Biochemist: The target is a eukaryotic molybdopterin synthase catalytic subunit, which helps make the molybdenum cofactor.

Its sequence is: MSAADENIFVEIKDVALDINQYMDVVADPGAGAIATFSGVTRNTFQGKAVIKLEYEAYVPMALKKLQELAHELALRWTVCKIAIAHRTGTVCVGEPSVIIAVSSAHRRECLEAVHWAIDELKATVPIWKKEFFEDGSTWKENEESRRLLQAPGGGRAPAGDASPAAGHLPA

The starting design, a 68-residue minibinder, is: MTPVEKLEKLLEDNGYTFYIFFYEDEDDEEWRFIFRKNGELIDKFIFNSEERIDAFIIWFKKDYLGLQ

Predicted starting complex, target first:
């Protein structure tokens, strides 16, 4: 590994993430600041009570993309150390699914870098999720919503057609 | 084809009916998919970008559906 790789820690794991681990990983005698971001499961979506998320990943590609993201971060900002971790499997309300930690000599670099990193992670790293509600329902199960997606101009299509007429947004 | 259109075609070609919608708030854009076979819910997924959908399609063909 190069010297830059010594300062970069990325992982995907199927157990709970511990913020203290990543604080320790990015600690550096030359760092006067550490910034972190934790993505945490909230208890609601559109008025429904959420109980958990389940995360899945294309792990080999996701690890490669995390490593590339951390290397680009180090090119854009002068930082000391970088840690990025994402959890797979069940993540209950209040638990972190993702933790990013960056240390730097002064606060501006790590704060800016963490903000950029979470946006870039969500855009490019192949991790996706499922959402589970307390009442056992799923979003958009009702007949009206299904019809709206499948028809032009916000209309709907009958069940049994394999292809919706509308694109990715309700017409 | 957009990544969404690619996923729609893949699902259609494999005999699924499906439903997607776009949700957006202050922090996130979300593409939410549900797909069914014979009226029965098979699975659901949420993506934060179309780039993630492209990666998902590769995984889905190979590892989920077992297509080679």

Where does it sit?

Structural biologist: Along the target strand carrying W128, K129 and K130, and against nearby loops and helices. All the structures and binding effects we discuss are computed predictions, not laboratory measurements.

Biochemist: Each mutant builds on the best so far, the working design. What does F to I at position 45 do?

Structural biologist: It ranks worse, so we keep the start. Binder F45, in the third strand, rests against target W128 and K130. The mutant has no reliable placement, but a smaller, branched side chain may cover them less well.

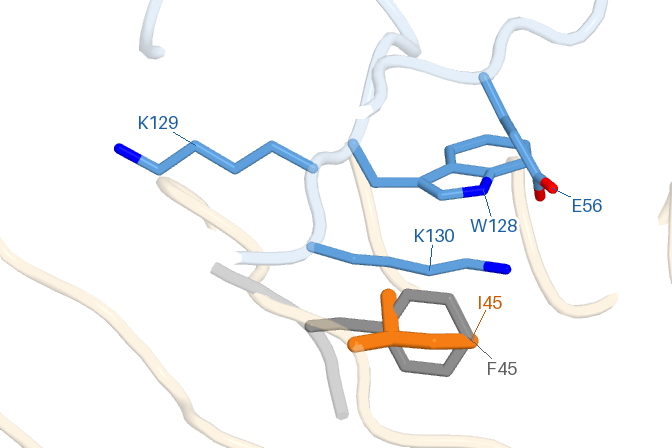
F to I at position 45 near target W128 and K130, with the old side chain gray, the new orange and target residues blue. In every panel, a dashed line is a polar contact in that particular model; a bond that most other predictions lack is treated as absent in the text.

Biochemist: What about Y to D at position 19 with A to Y at position 55?

Structural biologist: The pair is predicted to bind better and becomes the working design. In the first strand, position 19 trades contact with target K140 and R146 for a salt bridge to R147. In the second helix, Y55 keeps alanine's contact with target P126, reaches M61 and hydrogen-bonds to K65. The binder shifts, and its I20 leaves target L149. Either swap could be responsible.

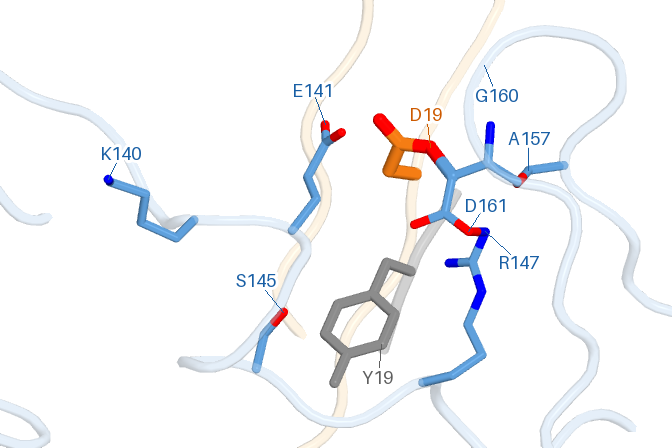
Y to D at position 19, near target K140 and R147.

Biochemist: And F to L at position 33?

Structural biologist: It ranks far better and is carried forward. This second-strand phenylalanine only grazes target W139, and leucine has no consistent target contact. The binder repositions, but the contacts don't explain the gain.

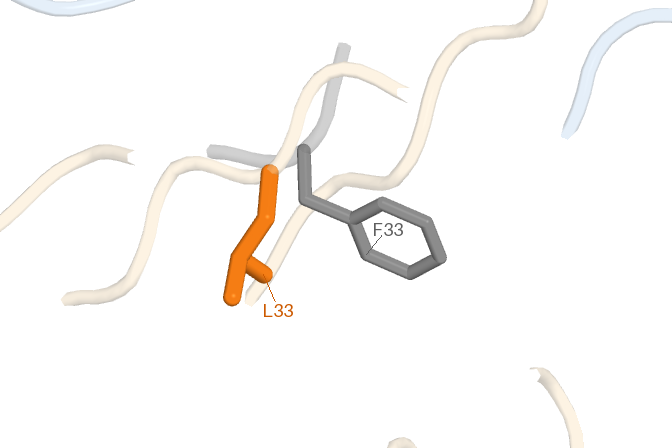
F to L at position 33, with no target residue close enough to draw.

Biochemist: How does R to F at position 52 fare?

Structural biologist: It comes out behind in the prediction. From the second helix, R52 hydrogen-bonds to the backbone of target L121, K122, V125 and I127. Phenylalanine lies against target residues 123 to 126 as the binder shifts, but its ring cannot supply those bonds, which probably accounts for the loss.

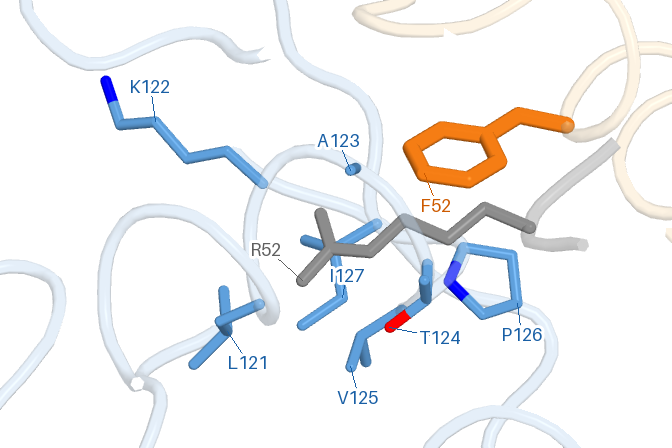
R to F at position 52, beside target L121 through I127.

Biochemist: Take F to Y at position 22 with F to T at position 45.

Structural biologist: That mutant ranks far worse. Binder F22 only brushes target L148, whereas binder F45 covers target W128 and K130. I suspect the lost ring at 45, but the swaps aren't separated and the mutant's placement is uncertain.

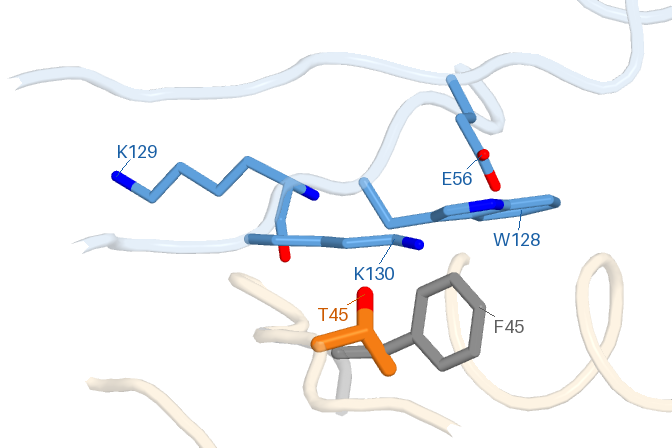
F to T at position 45, overlaid on the earlier design's pose near target W128 and K130.

Biochemist: What happens with D to K at position 28?

Structural biologist: It is predicted to destabilize the complex greatly. D28, in the binder's second strand, forms a salt bridge with target K122. No dependable arrangement emerges for the mutant, though lysine would plausibly turn that attraction into repulsion.

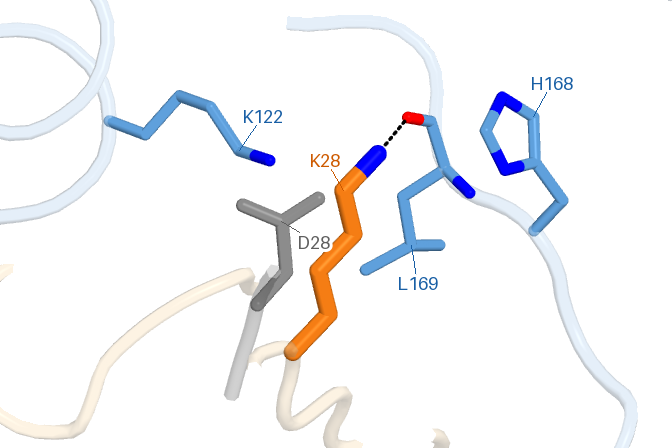
D to K at position 28, near target K122.

Biochemist: And F to E at position 21 with W to F at position 59?

Structural biologist: Together they come out far behind in the prediction. Binder F21 skims target S145, while E21 lies against target W139. Position 59 keeps target W128 but loses Y58. The binder also moves, breaking its E51 salt bridge to target K65 and bringing its D43 near target E56, a like charge. This mutant alone can't apportion the blame.

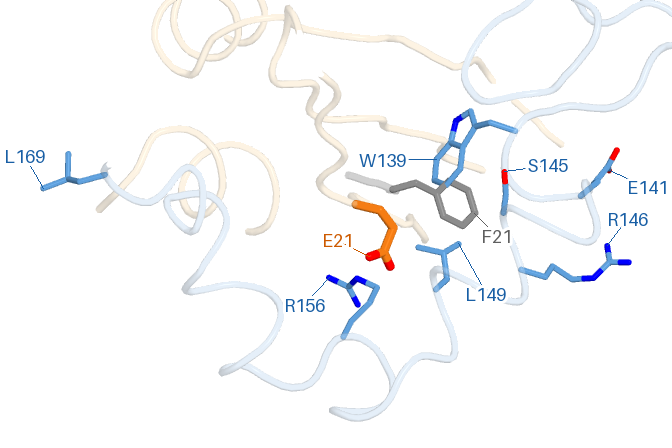
F to E at position 21, near target W139 and S145.

Biochemist: What about F to E at position 45?

Structural biologist: It is expected to reduce affinity sharply. The ring that meets target W128 and K130 is gone, and the binder can't be placed with confidence. Since hydrophobic isoleucine also falls short, I infer that the broad aromatic face matters, beyond simply being nonpolar.

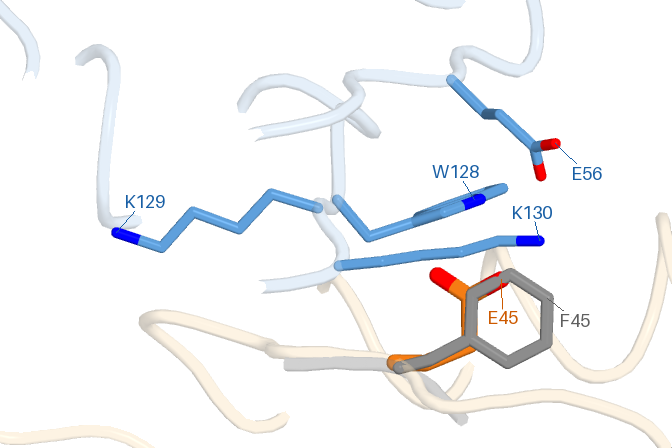
F to E at position 45, overlaid on the earlier design's pose near target E56, W128 and K130.

Biochemist: How about E to T at position 8 with Y to F at position 23?

Structural biologist: They rank about the same, so the working design stays. Position 8, in the first helix, has no lasting target contact either way. In the first strand, F23 loses tyrosine's hydrogen bond to target S145, but keeps target F45 and Q46 and adds E144 as the binder shifts. The hydroxyl looks dispensable.

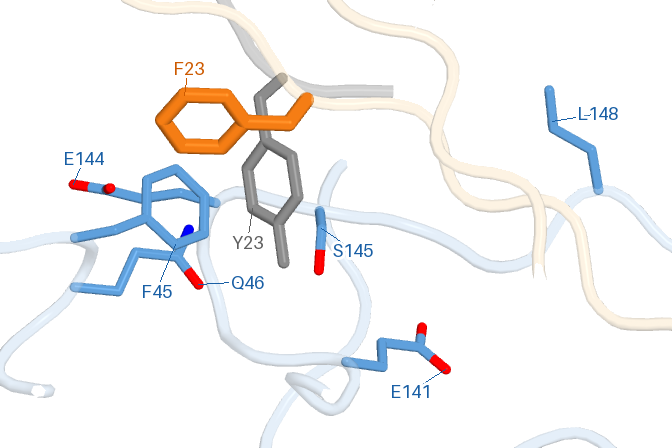
Y to F at position 23, near target F45, Q46, E144 and S145.

Biochemist: What does W to F at position 59 do alone?

Structural biologist: It is predicted to bind far worse. W59, in the binder's second helix, spans target Y58 and W128. Phenylalanine reaches only W128, and the binder shifts. Tryptophan's larger ring system seems needed to bridge the two.

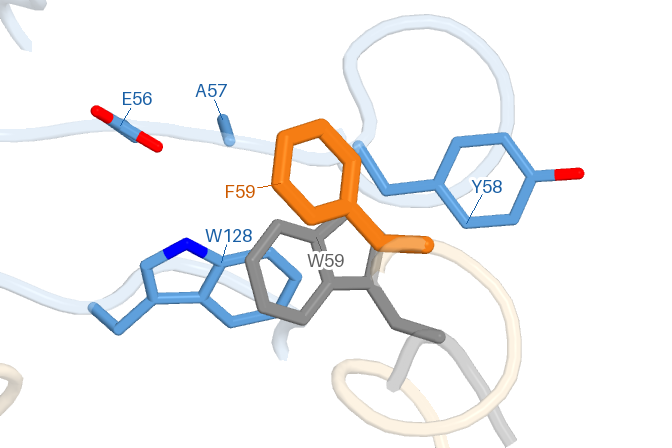
W to F at position 59, near target Y58 and W128.

Biochemist: And Y to N at position 23?

Structural biologist: It ranks far worse. Asparagine hardly reaches target F45 and Q46 and lacks the hydrogen bond to S145. Because the phenylalanine mutant tolerates losing that bond, the missing ring is the likelier cause.

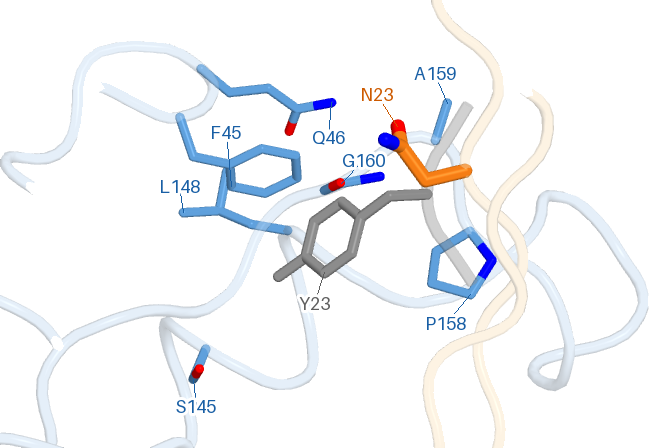
Y to N at position 23, near target F45, Q46 and S145.

Biochemist: What about F to E at position 21 alone?

Structural biologist: It is predicted to stabilize the complex and joins the working design. In place of phenylalanine's glancing contact with target S145, this first-strand glutamate meets W139 and forms a salt bridge with K140 in a shifted pose. That apparently outweighs the nearby negative charge of target E143. The earlier pair's loss therefore probably comes from position 59, which masks a useful swap.

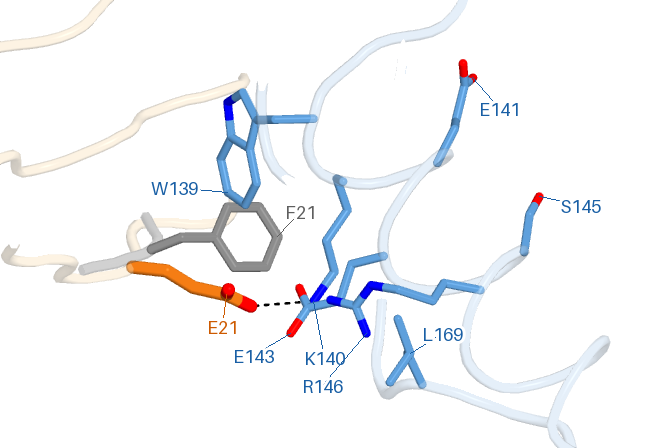
F to E at position 21, near target W139, K140 and E143.

Biochemist: Take E to Y at position 51 with F to A at position 56.

Structural biologist: The pair is expected to reduce affinity greatly. It removes two second-helix contacts, the E51 salt bridge to target K65 and the F56 ring against target W128. Either loss could matter, and there is no trustworthy mutant structure to inspect.

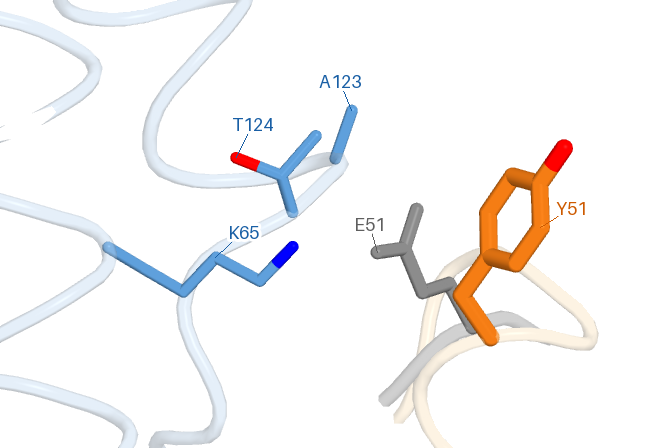
E to Y at position 51, overlaid on the earlier design's pose near target K65 and T124.

Biochemist: How does D to A at position 28 fare?

Structural biologist: It is predicted to bind worse. Alanine gives up the salt bridge to target K122 and finds no steady partner. Taken with the lysine mutant, this suggests that removing the negative charge costs something and reversing it costs more.

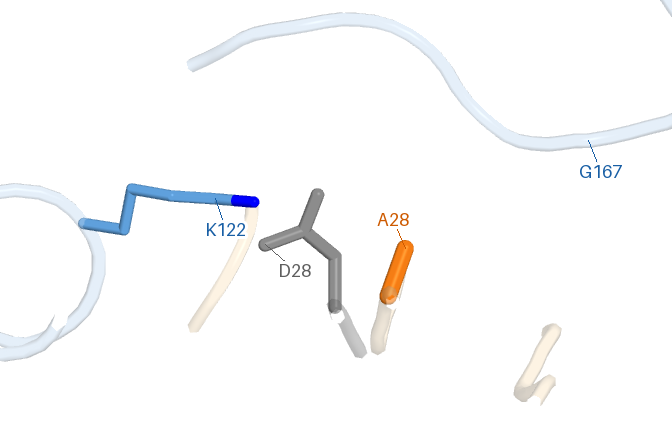
D to A at position 28, near target K122.

Biochemist: And R to M at position 32?

Structural biologist: It comes out about level in the prediction and isn't kept. This second-strand arginine lies against target F45 and W139 and pairs with E131. Methionine loses the salt bridge but retains both aromatic contacts and adds target Q46. Packing may compensate, or the bridge may contribute little.

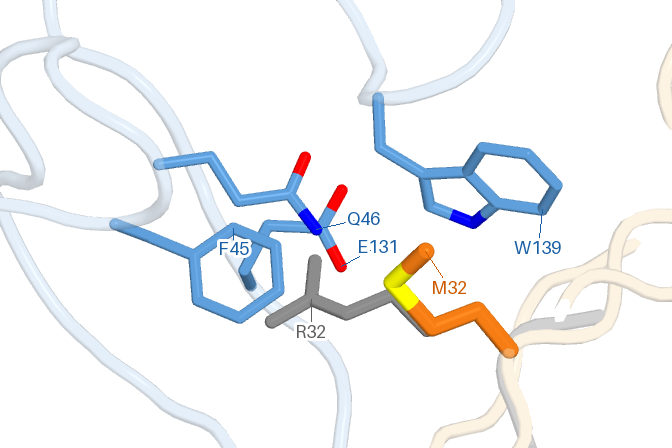
R to M at position 32, near target F45, Q46, E131 and W139.

Biochemist: What about K to R at position 44 with F to L at position 47?

Structural biologist: That mutant ranks far worse. In the third strand, K44 contacts target K130 and F132 and hydrogen-bonds to the E131 backbone, while binder F47 rests on target W128. Both swaps look conservative, yet the mutant has no reliable placement, and neither can be singled out.

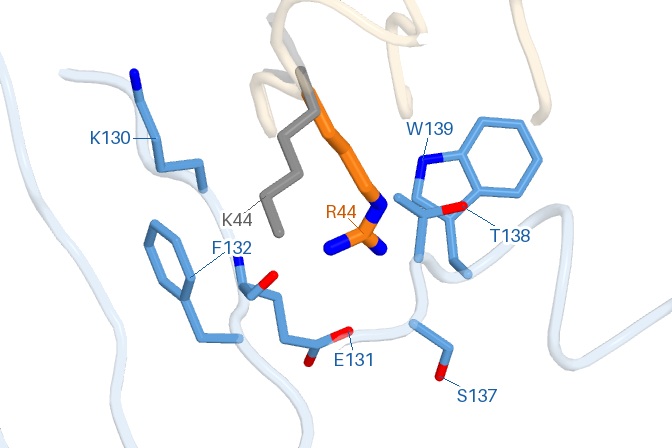
K to R at position 44, overlaid on the earlier design's pose near target K130, E131 and F132.

Biochemist: And R to Q at position 52?

Structural biologist: It ranks about the same, so arginine stays. Glutamine loses arginine's packing and its bond to target L121, but still hydrogen-bonds to the backbone of K122, V125 and I127. Set beside phenylalanine, that suggests donating hydrogen bonds matters more here than positive charge.

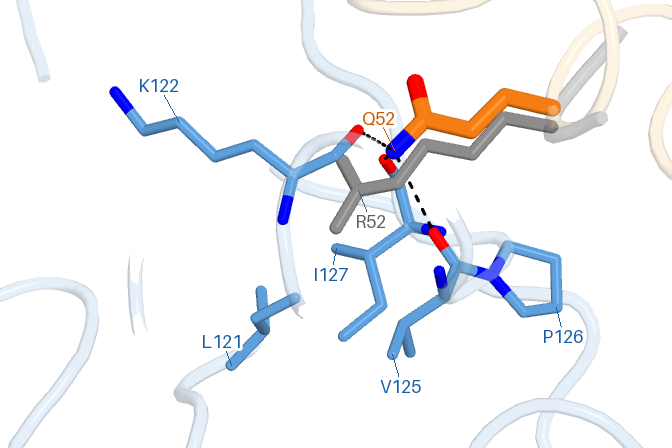
R to Q at position 52, near target L121, K122, V125 and I127.

Biochemist: Which design is best overall?

Structural biologist: The one carrying Y to D at position 19, F to E at position 21, F to L at position 33 and A to Y at position 55. It is predicted to bind far better than the start, with a confidently modelled interface.

Its sequence is: MTPVEKLEKLLEDNGYTFDIEFYEDEDDEEWRLIFRKNGELIDKFIFNSEERIDYFIIWFKKDYLGLQ

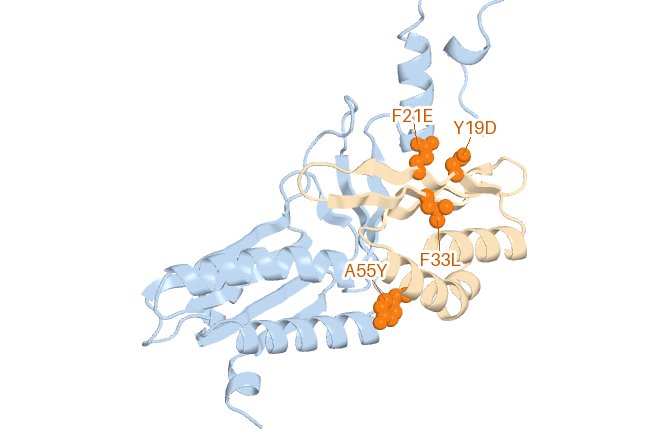
The whole final complex, with the target pale blue, the binder pale orange and side chains that differ from the start as orange spheres.

Biochemist: So what does this target want from a binder?

Structural biologist: The predictions favor aromatic rings around target W128, beside the backbone pairing of binder I46 with target K129. Binder F45 and W59 have the clearest support, while F47 and F56 change only in pairs. They also favor a ring at 23, a hydrogen-bond donor at 52, and acids at 21 and 28 facing target K140 and K122. Binder D19 and Y55 help as a pair, L33 helps for unexplained reasons, and position 32 accepts arginine or methionine. The swaps to avoid are those that shrink or remove the rings at 45 and 59, remove the ring at 23, neutralize or reverse the charge at 28, or leave 52 unable to donate hydrogen bonds.